# Substitutions in a nanobody directed at a ribonuclease P protein

The target was the ribonuclease P protein component of Candidatus Uhrbacteria: MLTRPQRLVREEDFTRVYRRGRQARGGWLTLRVGPGLRGQTRFGIVVPNAVVARAVNRNRIRRQLRALIAHEFSTFPNGFDCIFQVHASPPRTMAEIKAEFMQVREKLNRHS

The starting binder was a 112-residue nanobody (VHH): EVQLVESGGGLVQAGGSLRLSCVASGITSSDNIMAWYRQPPGNERDWVATIQGGRTNYADSVKGRFTVSRDNAKNTLYLQMNSLEPEDTATYYCWDLNAAIWGQGTLVTVSS

A model of the two together, with the target as the first chain:
Amino acid sequence: MLTRPQRLVREEDFTRVYRRGRQARGGWLTLRVGPGLRGQTRFGIVVPNAVVARAVNRNRIRRQLRALIAHEFSTFPNGFDCIFQVHASPPRTMAEIKAEFMQVREKLNRHS
Amino acid sequence: EVQLVESGGGLVQAGGSLRLSCVASGITSSDNIMAWYRQPPGNERDWVATIQGGRTNYADSVKGRFTVSRDNAKNTLYLQMNSLEPEDTATYYCWDLNAAIWGQGTLVTVSS
Repeated sequence: MLTRPQRLVREEDFTRVYRRGRQARGGWLTLRVGPGLRGQTRFGIVVPNAVVARAVNRNRIRRQLRALIAHEFSTFPNGFDCIFQVHASPPRTMAEIKAEFMQVREKLNRHS
Repeated sequence: EVQLVESGGGLVQAGGSLRLSCVASGITSSDNIMAWYRQPPGNERDWVATIQGGRTNYADSVKGRFTVSRDNAKNTLYLQMNSLEPEDTATYYCWDLNAAIWGQGTLVTVSS
């Protein structure tokens, strides 16, 4: 579970990551990583209403992604700001969500 | 593969200066995100500074005293450390986001 210091909340921080961050794009999920302003790495999750119309579904995918961040990014170095953006309709099962989560993380480690 | 080698550490008196180097073997670009971290004795690894494309961010504890820079022709990341204090004593590491790797570290000891 992400604590309050681990959450990216301010609009200016999101804008900075969008402008300067490196991205890895999957079929429905994009991960962006940029330089952070704090010692601890922070994570934001963006689930646009235009992509996931029902609030219950937005809350479900946010909860699922927070759990994956807590388990799968625990060793990621501090000093970064990261955004997970849902850009297309996500799948419903945790297994499918984890698969794409791991794929975008893997893509970020590759040289271009 | 990419490897990072830090150097330039040593013993220095409080108020002194050191310049650390991190030489990367392999492909680098100015858009790559690189960072310096330090691990004080008996403590966790803390973020120090980040650089991307000439843009820099610093931990509050080092602002105004430390400067991160890159020489892309030499594939080298630098950390200029001025006005050193005993609390700066640590093993200093560099990190390359694209390769997702750490260097071996270089020890800096600041005596009073």

Every structure and binding outcome described here was computed rather than measured. Residues are numbered sequentially along each chain, not by an antibody scheme.

The site centred on two strand-and-loop segments of the target, Val33 to Gly39 and Pro77 to Phe80, bordered by Arg20, Arg22 and the C-terminal tail. The nanobody met it with all three complementarity-determining regions (CDRs) and several framework residues. Each trial was compared with the baseline, the best design at that point.

## Trial 1: p.Ile33Tyr

Tyrosine replaced CDR1 Ile33, which lay against target Gly34, Pro35 and Phe80. With this substitution, predicted affinity fell. No reliable pose emerged, so new contacts could not be assigned; the ring was possibly too large for this patch.

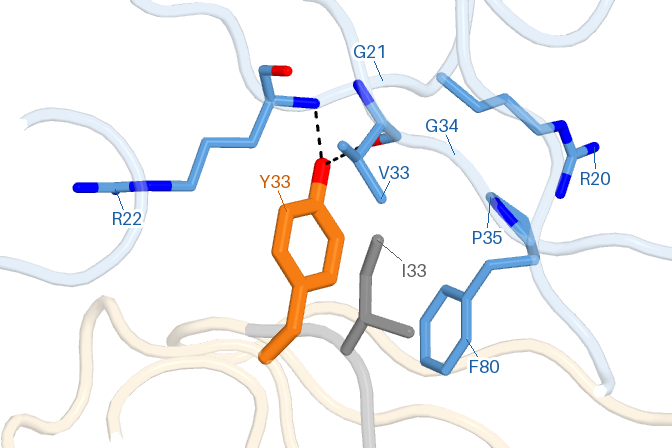
Binder p.Ile33Tyr near target Gly34, Pro35 and Phe80, with the old side chain gray, the new one orange and target residues blue. These views use one predicted model apiece and draw its polar contacts as dashes; a bond that most other predictions lack is treated as absent in the text.

## Trial 2: p.Asn57Asp and p.Leu97Phe

Aspartate replaced CDR2 Asn57, which grazed target Pro35, Gly36 and Leu37, and phenylalanine replaced CDR3 Leu97, which rested on target Val33. With both in place, the nanobody was expected to bind worse. Its placement was uncertain, and the added charge could not be separated from the added bulk.

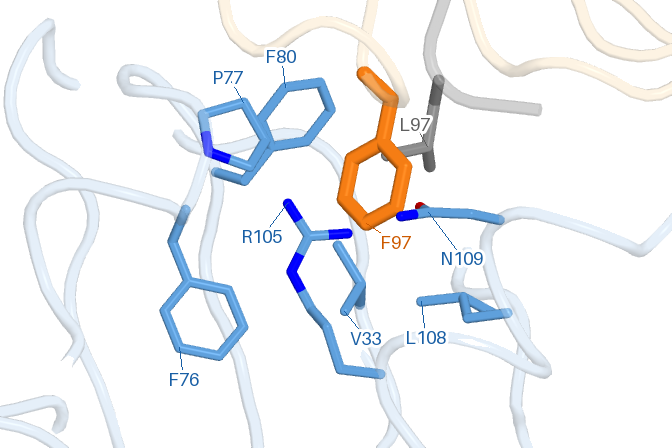
Binder p.Leu97Phe near target Val33, Phe76 and Phe80.

## Trial 3: p.Ala100Gly

CDR3 Ala100, in marginal contact with target Asn109, became glycine. After this change, the binder was predicted to hold the target more tightly, and it became the baseline. Gly100 remained peripheral, but binder Trp95 reached target Phe76, and binder Asn98 formed a backbone hydrogen bond with target Arg110. Binder Gln52 shifted its packing from target Arg20 to Pro35. Glycine's flexibility may have let CDR3 settle closer.

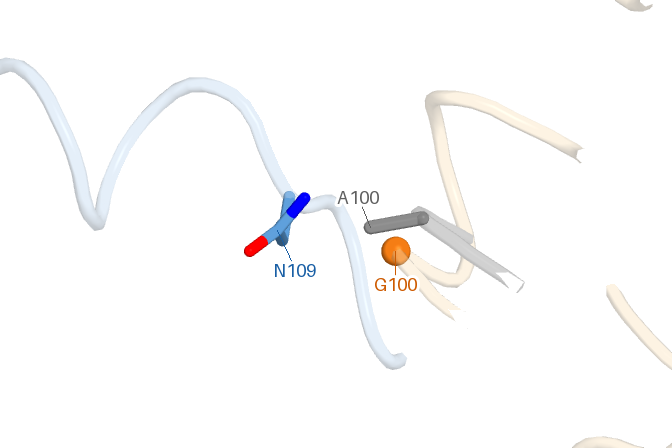
Binder p.Ala100Gly beside target Asn109.

## Trial 4: p.Gly54Asp and p.Arg55Trp

In CDR2, aspartate replaced Gly54, which lacked a stable contact, and tryptophan replaced Arg55, which lay against the likewise positive target Arg20. Set against the baseline, the variant showed superior predicted binding, and both substitutions were kept.

Trp55 covered target Arg20, Pro35 and Leu37, while Asp54 had no consistent partner. Binder Gln52 gained hydrogen bonds to target Arg20, and binder Asn57 to the target Gly36 backbone. Exchanging repulsion for a broad aromatic surface probably helped, although neither substitution was tested alone.

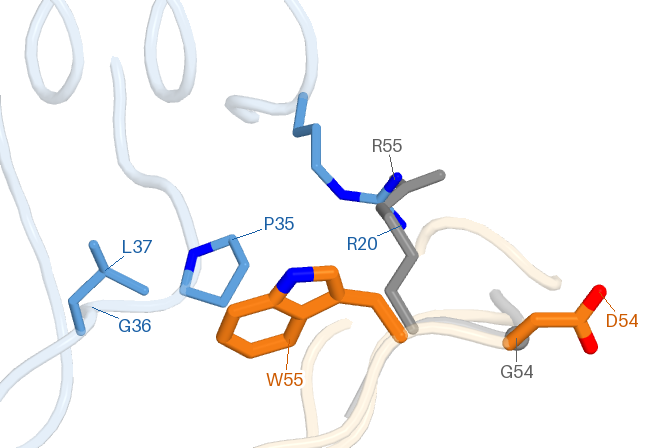
Binder p.Gly54Asp and p.Arg55Trp with target Arg20, Pro35 and Leu37.

## Trial 5: p.Ile33Phe and p.Leu97Gln

Binder Ile33, seated on target Gly34, Pro35 and Phe80, became phenylalanine. Binder Leu97, now touching target Arg22, Val33 and Phe76 and hydrogen-bonded through its backbone to Asn109, became glutamine. Engineered in together, these made the nanobody a far looser predicted partner. No dependable pose was found. Crowding at position 33 and lost hydrophobicity at 97 were both possible causes.

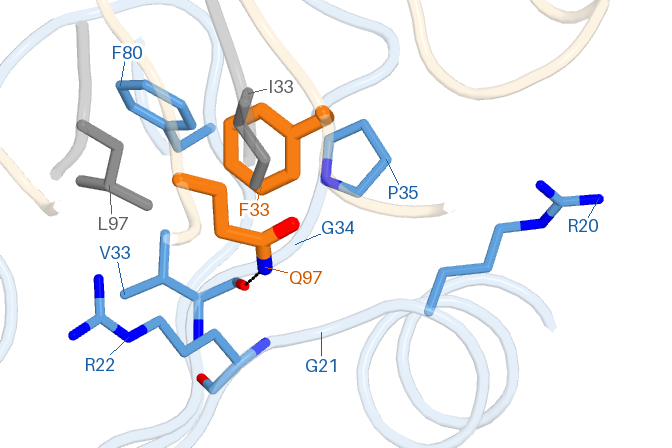
Binder p.Ile33Phe and p.Leu97Gln with target Arg22, Val33, Pro35 and Phe80.

## Trial 6: p.Ile33Glu

Glutamate replaced binder Ile33 over the same target Gly34, Pro35 and Phe80. Predicted binding worsened greatly. The variant could not be placed with confidence, but burying a carboxylate against this nonpolar surface would probably be costly.

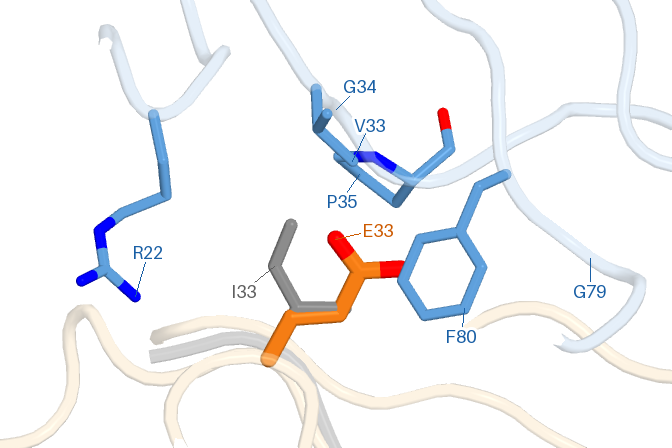
Binder p.Ile33Glu, overlaid on the earlier design's pose, with target Gly34, Pro35 and Phe80.

## Trial 7: p.Leu97Phe

Binder Leu97, lying against target Arg22, Val33 and Phe76, became phenylalanine. With this substitution alone, computed affinity fell. The ring touched target Arg22, Val33, Phe80 and Leu108, but the Phe76 contact and the backbone hydrogen bond to Asn109 disappeared. The larger side chain may have fitted the space less comfortably.

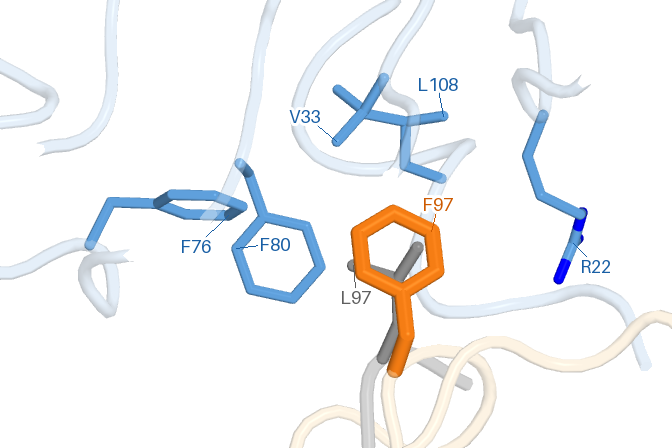
Binder p.Leu97Phe among target Arg22, Val33, Phe76, Phe80 and Leu108.

## Trial 8: p.Asn98Asp

Aspartate replaced CDR3 Asn98, which hydrogen-bonded to target Arg22 and paired backbones with target Arg110. With it in place, the nanobody was expected to bind better, and the variant became the baseline. Asp98 formed a salt bridge with Arg22, retained Arg110, and extended its packing and backbone bonding to target His111. It probably helped by supplying a complementary charge with almost no change in shape.

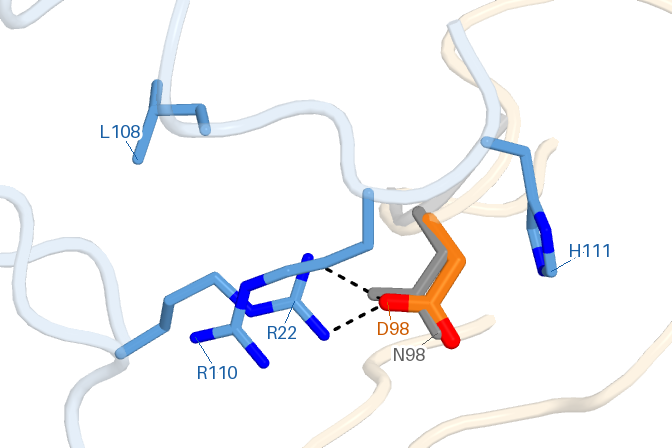
Binder p.Asn98Asp with target Arg22, Arg110 and His111.

## Trial 9: p.Ala99Leu

CDR3 Ala99, which only brushed target Asn109 and His111, became leucine. Afterwards, the modelled binder held on about as tightly as the baseline, which was retained. Leu99 scarcely reached Asn109, so its added hydrophobic surface apparently went unused.

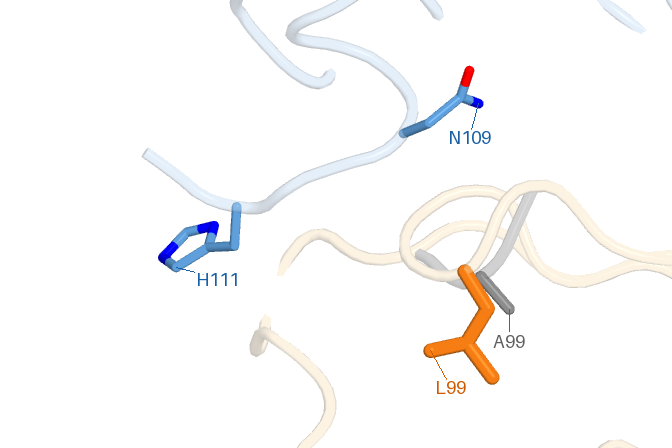
Binder p.Ala99Leu near target Asn109 and His111.

## Trial 10: p.Ile27Asp

Aspartate replaced CDR1 Ile27, whose backbone hydrogen-bonded to target His111. The variant's predicted binding was indistinguishable from the baseline's, and it was not adopted. The hydrogen bond persisted, presumably because it did not depend on the side chain.

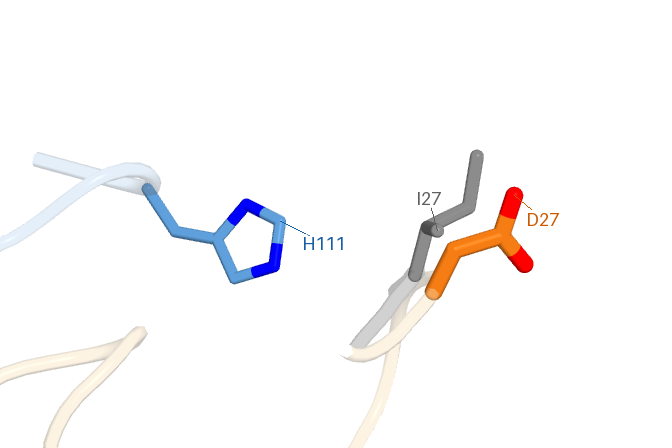
Binder p.Ile27Asp beside target His111.

## Trial 11: p.Gln52Trp

Tryptophan replaced CDR2 Gln52, which hydrogen-bonded to the target Arg20 backbone and touched target Pro35. Once introduced, it gave the target a far looser partner in the predictions. Trp52 lay against both residues without that hydrogen bond, and binder Thr50 lost contact with Pro35. The bulky ring likely sacrificed a specific polar interaction while disturbing nearby packing.

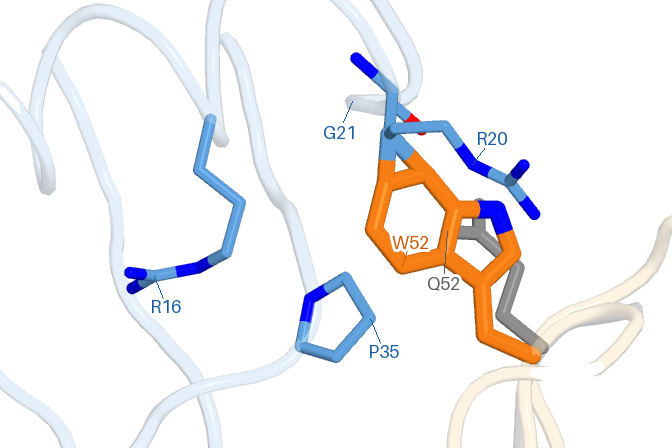
Binder p.Gln52Trp with target Arg20 and Pro35.

## Trial 12: p.Asn57Arg

Binder Asn57, by now hydrogen-bonded to the backbone of target Gly36 and Leu37, became arginine. Computed binding held about level, and the baseline stood. Arg57 packed along target Pro35, Gly36 and Leu37 but approached the positive target Arg16. The new packing may have offset the repulsion and lost hydrogen bonds.

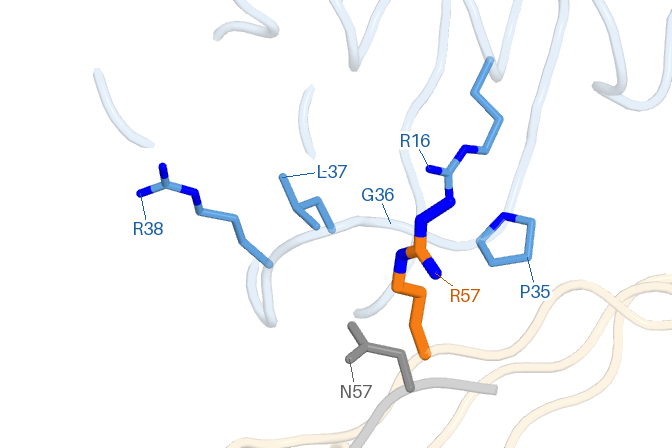
Binder p.Asn57Arg with target Arg16, Pro35, Gly36 and Leu37.

## Trial 13: p.Asp98Gly and p.Gly100Met

Glycine replaced binder Asp98, which engaged target Arg22, Arg110 and His111, and methionine replaced binder Gly100, which skimmed target Asn109. With this pair, predicted affinity fell.

Gly98 kept only the backbone bond to Arg110, while Met100 reached target Phe76, Leu108 and Asn109. Binder Asp31 lost its salt bridge to Arg110, and binder Leu97 gained packing but lost its bond to Asn109. The polar losses probably outweighed the new packing, though either substitution could have been responsible.

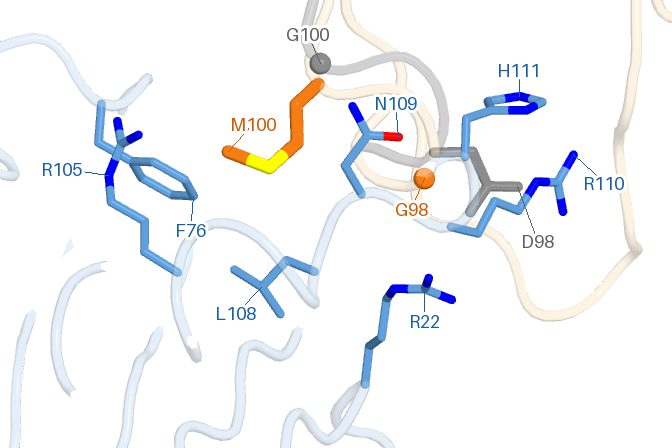
Binder p.Asp98Gly and p.Gly100Met with target Arg22, Phe76 and Leu108 to His111.

## Trial 14: p.Gly100Asp

Binder Gly100, at the edge of target Asn109, became aspartate. With this residue in place, the nanobody was expected to bind worse. Asp100 formed a salt bridge with target Arg105 and touched Asn109, yet binder Ile33 lost contact with target Pro35. A side chain here may have shifted the binder's seating, consistent with the earlier preference for glycine over alanine.

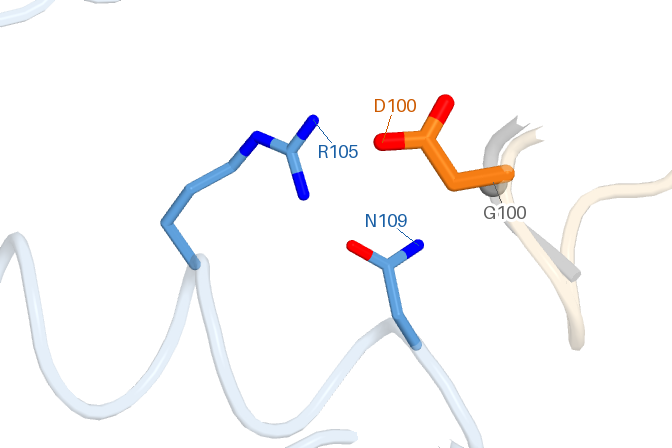
Binder p.Gly100Asp with target Arg105 and Asn109.

## Trial 15: p.Asn32Asp

Aspartate replaced CDR1 Asn32, which made only glancing contact with target Arg22. After the change, the predicted grip was about as tight as the baseline's, and asparagine was retained. Asp32 did form a salt bridge with Arg22, perhaps adding little because binder Asp31 and Asp98 already paired with that arginine.

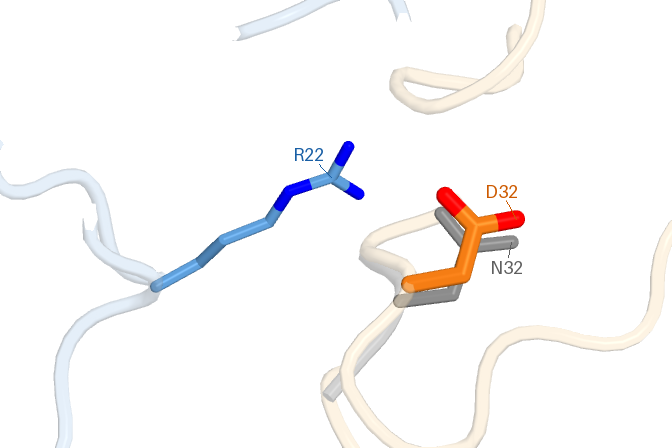
Binder p.Asn32Asp beside target Arg22.

## Trial 16: p.Leu97Phe and p.Ala99Gln

Phenylalanine replaced binder Leu97, which touched target Arg22 and hydrogen-bonded to Asn109, and glutamine replaced binder Ala99, which grazed target Asn109 and His111. Compared with the baseline, the variant's modelled binding was inferior.

Phe97 kept both interactions and added target Val33, Phe80 and Leu108, while Gln99 hardly reached target Ser112. Binder Thr50 lost contact with target Pro35. Phenylalanine, already unfavorable alone, was the likelier cause, perhaps through its bulk, since the Asn109 bond survived here.

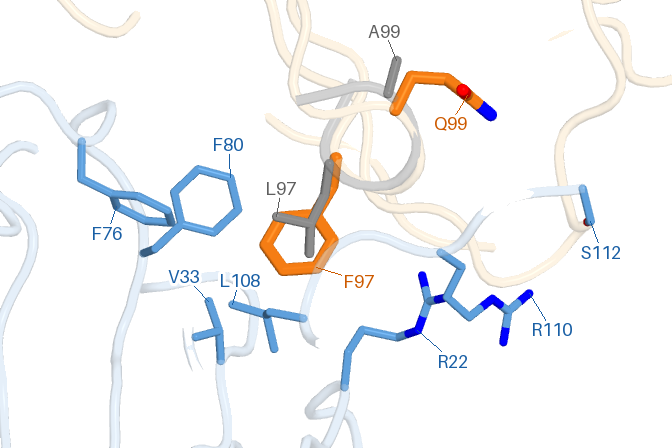
Binder p.Leu97Phe and p.Ala99Gln with target Arg22, Val33, Phe80, Leu108 and Ser112.

## The resulting design

The best design carried p.Gly54Asp, p.Arg55Trp, p.Asn98Asp and p.Ala100Gly: EVQLVESGGGLVQAGGSLRLSCVASGITSSDNIMAWYRQPPGNERDWVATIQGDWTNYADSVKGRFTVSRDNAKNTLYLQMNSLEPEDTATYYCWDLDAGIWGQGTLVTVSS

It was predicted to bind far better than the starting nanobody, and its interface was modelled with confidence. In this complex, binder Asp54 formed a salt bridge with target Arg20, and binder Trp55 rested on target Arg16, Arg20 and Pro35.

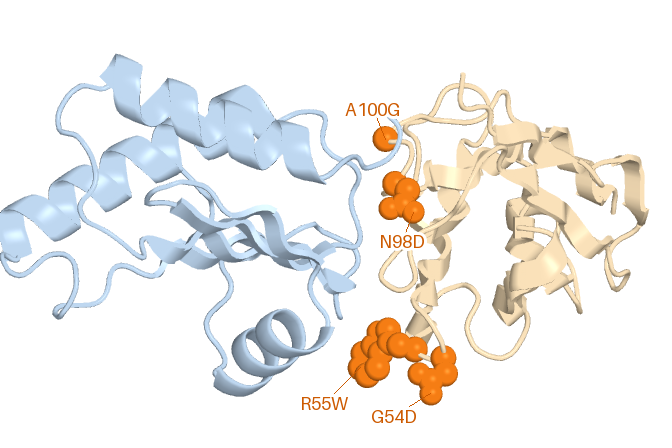
The whole final complex, with the target pale blue, the binder pale orange and side chains differing from the start as orange spheres.

## What the predictions favored

At the centre, the predictions favored compact aliphatic side chains: binder Ile33 on target Gly34, Pro35 and Phe80, and binder Leu97 beside target Arg22. Binder Tyr37, Trp47, Trp95 and Trp102 covered target Pro77 to Phe80, although they were never varied.

Around the basic rim, they favored binder Asp98 facing target Arg22, and the binder Asp54–Trp55 pair facing target Arg20. Binder position 52 was better served by hydrogen-bonding glutamine than by tryptophan, and position 100 by glycine. Binder positions 27, 32, 57 and 99 each tolerated the one substitution tested alone.

The binder changes to avoid were aromatic or acidic residues at 33, bulky rings at 52 or 97, and a side chain at 100. An extra salt bridge or more packing did not by itself improve predicted binding, particularly when established contacts were lost in exchange.